How does a small protein grip a surface that is both greasy and acidic? The site in question, on a DUF4440 domain-containing protein from Actinomycetota, mixed phenylalanines, leucines and valines with aspartates and glutamates. Covering nonpolar side chains is generally favorable, but covering a carboxylate takes away its water, and something has to make up the loss.

The target sequence: MDATAGIHEGNEKFKRAVREADSATPPSLYTRDGKILPPNADAVSGSDSIADFWESFFELGITEARPVTQEVIPMGEYALEVGEFSVFSKDDLVDRGKIMVLWKKEDGVWKMHRDTWNSSVPLPEP

The starting binder, a nanobody: QVQLVESGGGLVQAGGSLRLSCAASGSLISYFITGWYRQAPGKQRELVAAINGAGSTNYADSVKGRFTLSRDNAKNTVYLQMNSLKPEDTAVYYCNVYVLIDYWGQGTQVTVSS

Structure prediction before any mutation:
């Protein structure tokens, strides 16, 4: 499976996990040594911690994530995805921004190896 | 559903101390910006102190040197140690989690008598 198709399949699985508030599946969408690199926090690694991160994210009431891939740069068993995201709580847009995700083909399956994003929404002032 | 439970408020004389606690559901303290706001009668709610998921803290100028924010990630709890309390610190204190939308606790009253 080429990188673009593999990334699309992985993103569709992630979107479904968000809609279903499923924190058990997301760790399997990452490589064995994959990491989440969130804003304003330390990196997250390991299956239990990845599940815990997404469980906490869903607990905030996030019901939908919409990644939109704009660019895929294949590099053999790796591929770099650049794109945008939006995140919703029911019908309310609560965040939007940019993603840059390094994907890796692991055991024939494209998985997220380094997952990072950056919000385009200004922080409210204190 | 986000759960934020404040405790530790009460009546104290000026110059005294109180320690507020906020127990949050899940692992919210580990990943998101959390902290304390306060609202005195007739005033707007204002930031007191915040801590992010990496442990970096920020304080309002009016409380620097008197208040200390800390956390216990294992208990998913943040603490506000309030020393050298003044009557102008009298307010309802709210625990908060911020991820583009604010999530609030019910508030705990702090009253500082002169």
């Amino acid at each position: 499976m080429d990188a673009t198709a593999g990334i699309h399949e992985g993103n569709e699985k992630f979107k479904r996990a968000v809609r279903e508030a499923d924190s058990a599946t997301p760790p399997s969408l990452y490589t064995r040594d994959g990491k989440i690199l969130p804003p304003n926090a330390d990196a997250v690694s390991g299956s239990d911690s990845i599940a815990d991160f997404w469980e906490s994210f869903f607990e905030l009431g996030i019901t939908e994530a919409r990644p939109v891939t704009q660019e895929v740069i294949p590099m053999g068993e790796y591929a770099l995805e650049v794109g945008e995201f939006s995140v919703f709580s029911k019908d309310d847009l609560v965040d939007r921004g940019k993603i840059m995700v390094l994907w890796k083909k692991e055991d024939g399956v494209w998985k997220m190896h380094r997952d990072t994003w950056n919000s385009s929404v200004p922080l409210p002032e204190p | 559903q986000v759960q934020l439970v404040e405790s530790g408020g009460g009546l104290v004389q000026a110059g005294g101390s109180l320690r507020l606690s906020c127990a949050a559901s899940g692992s919210l303290i580990s990943y998101f910006i959390t902290g304390w706001y306060r609202q005195a009668p007739g005033k707007q709610r204002e930031l007191v102190a915040a801590i992010n998921g990496a442990g970096s803290t920020n304080y309002a100028d009016s409380v620097k040197g008197r208040f200390t924010l800390s956390r216990d990630n294992a208990k998913n709890t943040v603490y506000l140690q309030m020393n050298s309390l003044k009557p102008e610190d009298t307010a309802v204190y709210y625990c908060n989690v911020y991820v583009l939308i604010d999530y609030w606790g019910q508030g705990t009253q702090v009253t500082v008598s002169s």

Residues are numbered sequentially along each chain, with no antibody scheme. Every structure and binding outcome here was a computer prediction, and none was measured.

In the starting model, the binder's CDR1 loop lay along a target helix running through Asp52, Ser56 and Leu60. CDR2 met the target loop at Asn40 and Ala41, while CDR3 reached Leu60, the strand at Val94 and Asp95, and the tail at Pro124. A script chose the replacements, and each trial was compared with the incumbent, the best design up to that point.

The first trial combined Y31S, N52L and L100V, and was predicted to bind far worse than the incumbent. No reliable pose emerged. In CDR1, Tyr31 had packed against the target's Val44, Asp52, Phe53 and Ser56 and hydrogen-bonded to Asp52, a span that serine could hardly cover. The binder's Asn52 had touched the target's Asn40, and its Leu100 had rested on Val94 and Asp95. Any of the replacements could have contributed.

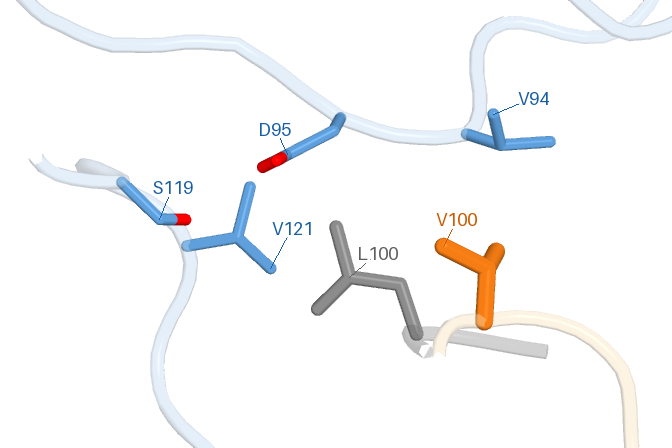
L100V laid onto the earlier pose near Val94, Asp95 and Val121, with the old side chain gray, the new one orange and target residues blue. Throughout, dashed lines are the polar contacts of just the one model drawn; the text counts only contacts that most of the models share.

G53L, Y98D and I101S were together predicted to reduce affinity sharply, again leaving the pose uncertain. Gly53 in CDR2 had made a backbone-to-backbone hydrogen bond with the target's Asn40. In CDR3, Tyr98 had packed on the target's Pro124 and Ile101 on its Val94. The trial added bulk at a close backbone approach and made nonpolar contacts polar, so the cause could not be singled out.

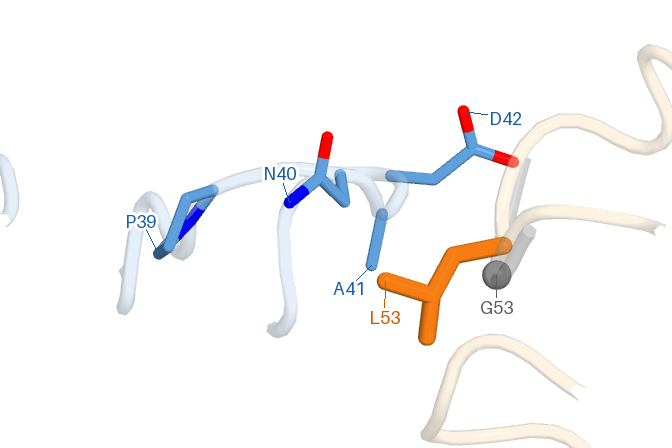
G53L laid onto the earlier pose beside the target's Pro39, Asn40, Ala41 and Asp42.

Once S27E was made, the modelled interaction weakened, and the binder could not be placed with confidence. Ser27 in CDR1 had hydrogen-bonded to the target's Asp52. A serine hydroxyl can donate to a carboxylate, whereas glutamate ordinarily cannot and brings its own negative charge, which probably explained the loss.

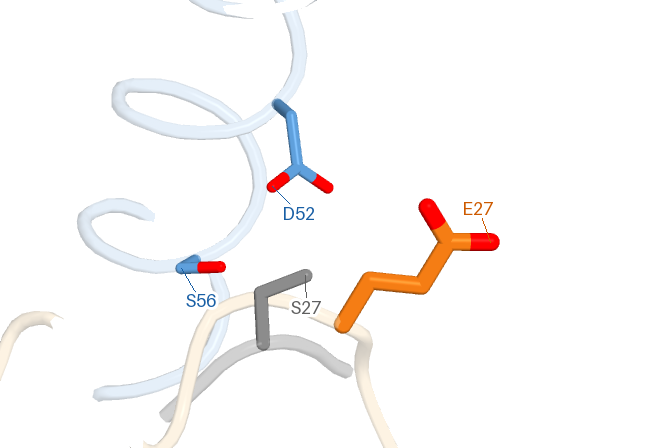
S27E laid onto the earlier pose near the target's Asp52 and Ser56.

Against the incumbent, G53F alone was expected to bind far worse. It gave no dependable pose in place of the one where Gly53 had bonded to the target's Asn40 backbone. Glycine has no side chain and can adopt backbone angles that other residues resist. Either property could explain why both phenylalanine and leucine fared poorly here.

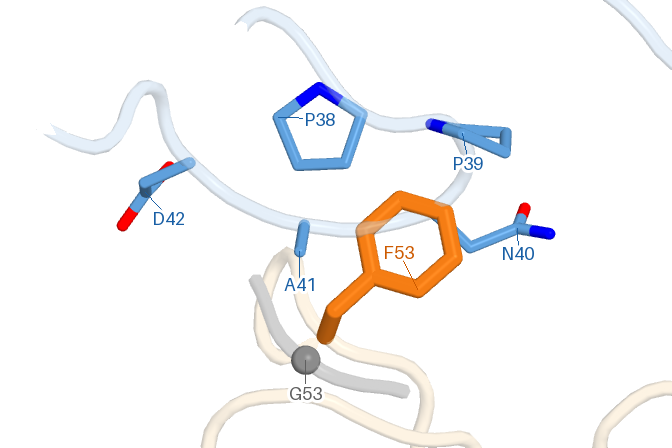
G53F laid onto the earlier pose against the target loop from Pro38 to Asp42.

V99Y was predicted to enhance affinity greatly. Val99 in CDR3 had packed only on the target's Leu60. Tyrosine kept that contact, reached Phe57 and hydrogen-bonded to Asp95. It seemed to answer both sides of the site's chemistry, with a ring for the nonpolar residues and a hydroxyl for the acid. Elsewhere, the binder's Leu28 gained contact with Glu59, while its Leu47 left Pro126 and its Ile101 left Val94. This design became the incumbent.

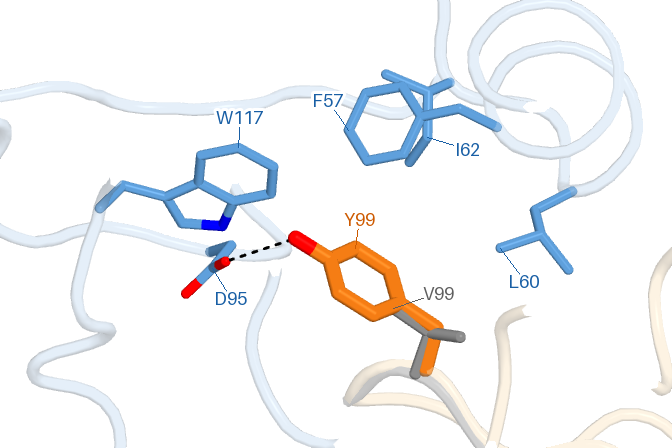
V99Y among the target's Phe57, Leu60, Asp95 and Trp117.

With S27E, F32L and Y103L in place, the computed interaction was badly undermined. Glu27 sat close to the target's Asp52, putting like charges where a hydrogen bond had been. In CDR1, Phe32 had covered the target's Ser56, Phe57 and Leu60, but leucine reached only Leu60. In CDR3, Tyr103 had packed on Leu60 and bonded to its backbone, while Leu103 held no lasting contact. Some new packing appeared elsewhere, but the grip on the helix had thinned.

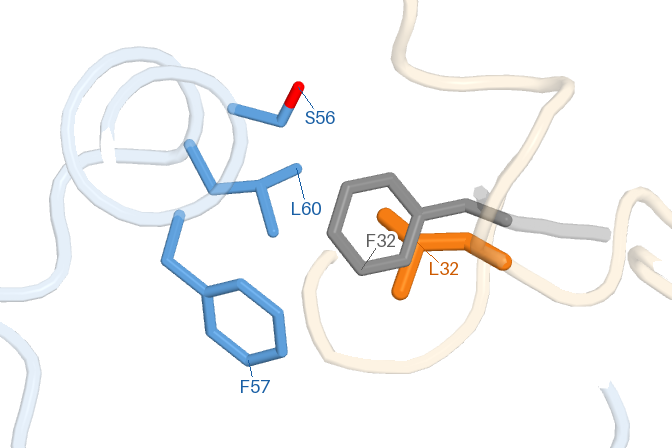
F32L beside the target's Ser56, Phe57 and Leu60.

Compared with the incumbent, S30G, N52D and Y99N gave worse predicted binding. Binder position 30 grazed the target's Ala41 before and after, and position 52 stayed against Asn40. Asn99, however, gave up Phe57, Leu60 and Asp95 and merely brushed Val94, Val121 and Pro122. The pose shifted, and the binder's Tyr103 lost its hold on Leu60. Losing the ring at 99 was a plausible cause, though it was not isolated.

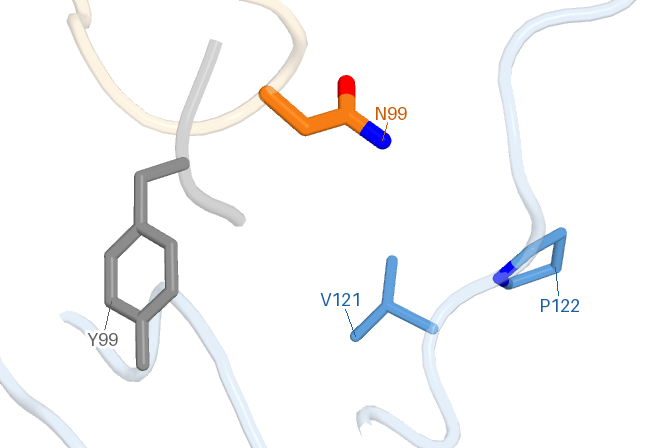
Y99N near the target's Val121 and Pro122, with the old binder laid onto the new pose.

The prediction for Y31L was a large drop in affinity, with no trustworthy pose. Leucine is hydrophobic, but it lacks the flat ring and hydroxyl with which Tyr31 had engaged the target's Val44, Asp52, Phe53 and Ser56. Because this replacement came alone, it suggested that nonpolar bulk was not enough here.

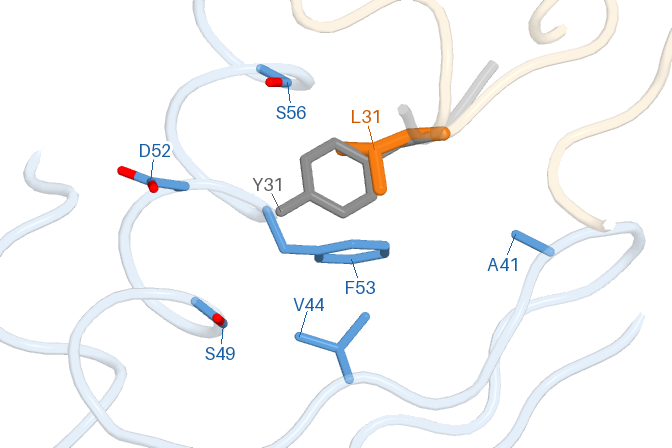
Y31L amid the target's Val44, Asp52, Phe53 and Ser56.

After Y31F, Y99L and L100S, the predicted interaction was weaker. The binder adopted a different pose, in which Phe31 packed on the target's Pro38, Ala41, Phe53 and Phe57, with no bond to Asp52. Leu99 moved to Leu93, Val94, Asp95 and Val121, and Ser100 only skimmed Leu93, where leucine had packed on Val94, Asp95 and Val121. The tyrosine hydroxyls may have helped fix the earlier orientation, since nonpolar packing alone is less directional.

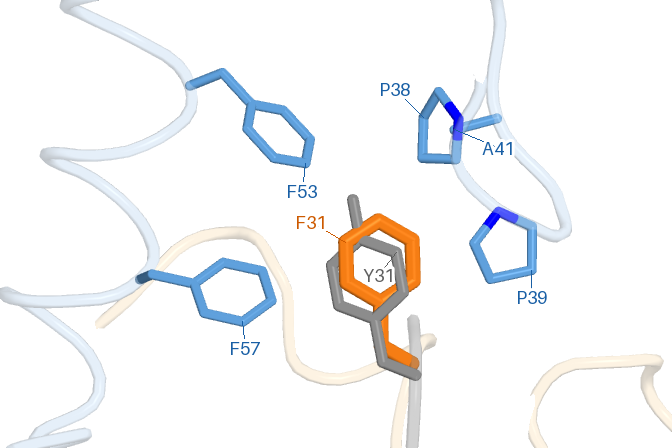
Y31F near the target's Pro38, Ala41, Phe53 and Phe57, with the old binder laid onto the new pose.

Versus the incumbent, S30K, L100G and I101R were predicted to bind better. Ile101 had lacked a steady partner, but arginine formed a salt bridge with the target's Asp92 and packed on Val94, a good use of a charged tip on a long stalk. Gly100 gave up most of leucine's packing, and Lys30 only grazed Asp52. The binder's Tyr98 also gained a hydrogen bond to the Pro122 backbone, and its Tyr99 one to Trp117. The salt bridge was an appealing explanation, but glycine might also have let the loop settle, and the credit could not be divided. These replacements joined V99Y in the new incumbent.

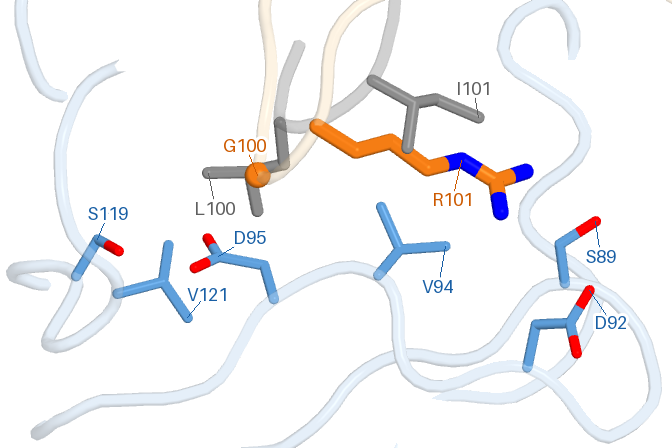
L100G and I101R near the target's Asp92, Val94, Asp95 and Val121.

Y31F, Y98T and Y99D came out as strongly affinity-reducing in the prediction, and no credible pose was found. Phe31 lacked the hydroxyl for the target's Asp52, and Thr98 lacked the ring that had lain on Pro124. Asp99 put a carboxylate where tyrosine had met Phe57, Leu60 and Asp95, probably a poor match for both the nonpolar surface and the acid.

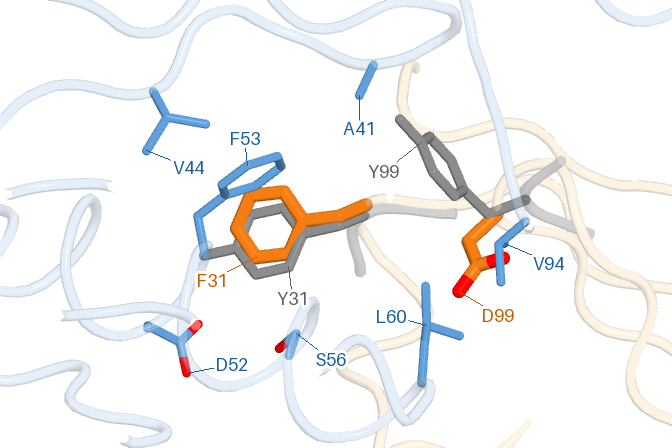
Y99D and Y31F laid onto the earlier pose near the target's Asp52, Phe53, Leu60 and Val94.

Once A54R was introduced, the interaction was computed to be weaker. Like alanine, this CDR2 arginine packed on the target's Ala41, and it added packing and a salt bridge with Asp42. The binder's Arg101 gained a hydrogen bond to Ser89, while its Tyr98 lost the one to Pro122. These contacts did not clearly explain the result, a reminder that a new salt bridge need not be a net gain.

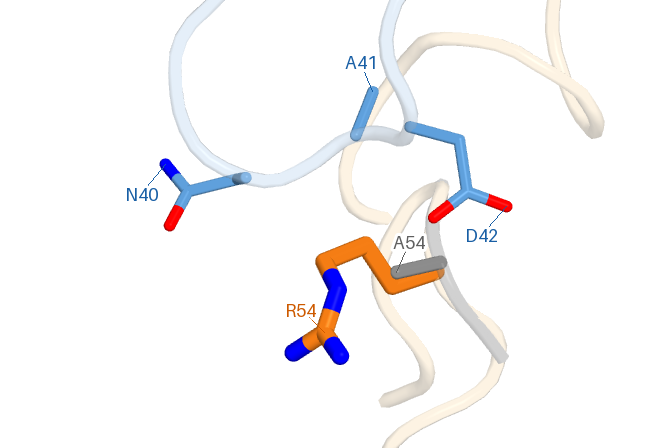
A54R beside the target's Asn40, Ala41 and Asp42.

Relative to the incumbent, Y31W, G53I and D102F were expected to bind far worse, and the pose was unresolved. Trp31 was bulkier than tyrosine and had no hydroxyl for the target's Asp52, while Ile53 put a branched side chain at the backbone contact with Asn40. Asp102 in CDR3 had only brushed the target's Pro124. The failure matched earlier results at 31 and 53, but said little about 102.

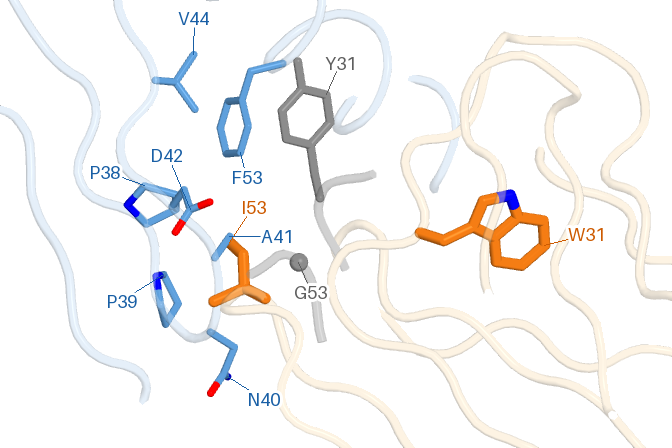
Y31W and G53I laid onto the earlier pose near the target's Asn40, Ala41, Val44 and Phe53.

Y31L, now made on the newer incumbent, carried a large predicted loss of affinity. This time there was a pose to inspect. Leucine retained only the target's Phe53, losing Val44, Ser56 and the bond to Asp52. Across the interface, the binder's Tyr99 gained packing on Ile62 and Val94 but lost its bond to Trp117, and Tyr98 lost its bond to Pro122. The improved CDR3 evidently could not make up for Tyr31.

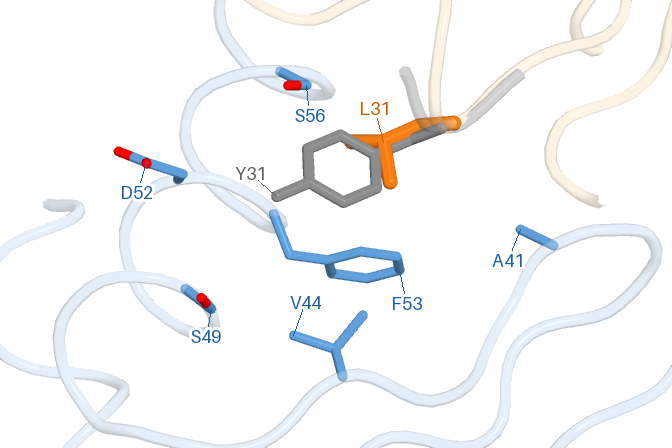
Y31L near the target's Val44, Asp52, Phe53 and Ser56.

With L28P, Y98G and Y99I, the modelled interaction was severely weakened. Pro28 in CDR1 kept the target's Ser56 but lost Leu60, and Gly98 let go of Pro122 and Pro124. Ile99 packed on Phe57, Leu60, Ile62 and Val94, yet could not reproduce tyrosine's hydrogen bonds to Asp95 and Trp117. A new salt bridge from the binder's Lys30 to the target's Asp52 did not rescue the combination, which also lost Ser27's bond to that acid.

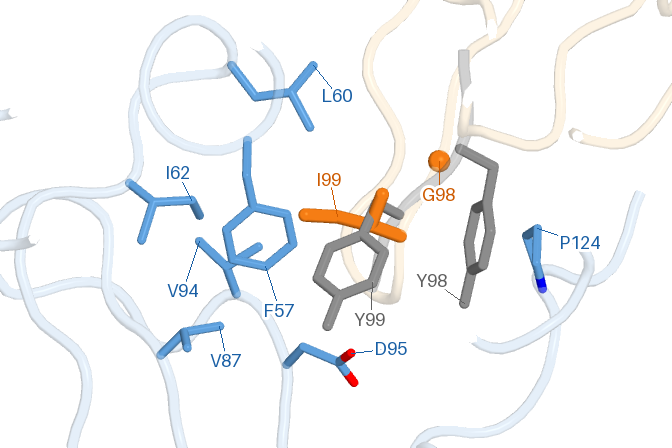
Y99I and Y98G near the target's Phe57, Leu60, Asp95 and Pro124.

Set against the incumbent, L28D, K30R and G100T were predicted to bind far worse. Where Leu28 had packed on the target's Ser56 and Leu60, aspartate scarcely reached Ser56, and Arg30 found no stable partner. Thr100 made more contact than glycine, packing on Val94 and Asp95 and bonding to the Val94 backbone. However, the binder's Ser27 left Asp52 for Ser56 and Glu59, and its Tyr31 lost Ser56. Trading leucine for an acid beside this acidic helix was a likely, though untested, cause.

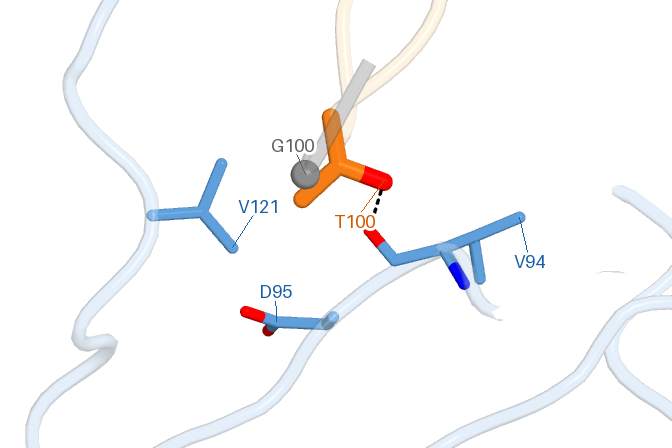
G100T beside the target's Val94, Asp95 and Val121.

The best design overall came from the tenth trial and carried S30K, V99Y, L100G and I101R. It had a confidently modelled interface and was predicted to bind far better than the start.

Its sequence: QVQLVESGGGLVQAGGSLRLSCAASGSLIKYFITGWYRQAPGKQRELVAAINGAGSTNYADSVKGRFTLSRDNAKNTVYLQMNSLKPEDTAVYYCNVYYGRDYWGQGTQVTVSS

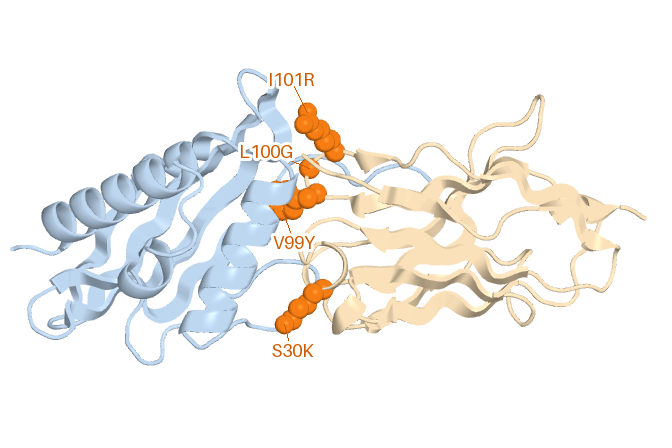
The final complex, with the target pale blue, the binder pale orange and the side chains that differ from the start as orange spheres.

For this target, the predictions favored tyrosines that could cover nonpolar surface while hydrogen-bonding to an acid. The binder's Tyr31 did so at the target's Phe53 and Asp52, and its Tyr99 at Phe57, Leu60 and Asp95. They also favored a small hydrogen-bond donor at binder position 27 and glycine at 53, against the Asn40 loop.

The evidence elsewhere came from combined replacements and was less firm. It supported keeping Leu28, Phe32 and Tyr103 around the target's Leu60, Tyr98 on its proline-rich tail, and Arg101 toward its Asp92, alongside Gly100 and Lys30. The predictions argued against acids facing the target's Asp52 or Asp95, bulk at binder position 53, aliphatic stand-ins for the key tyrosines, and arginine at 54, despite the salt bridge it made.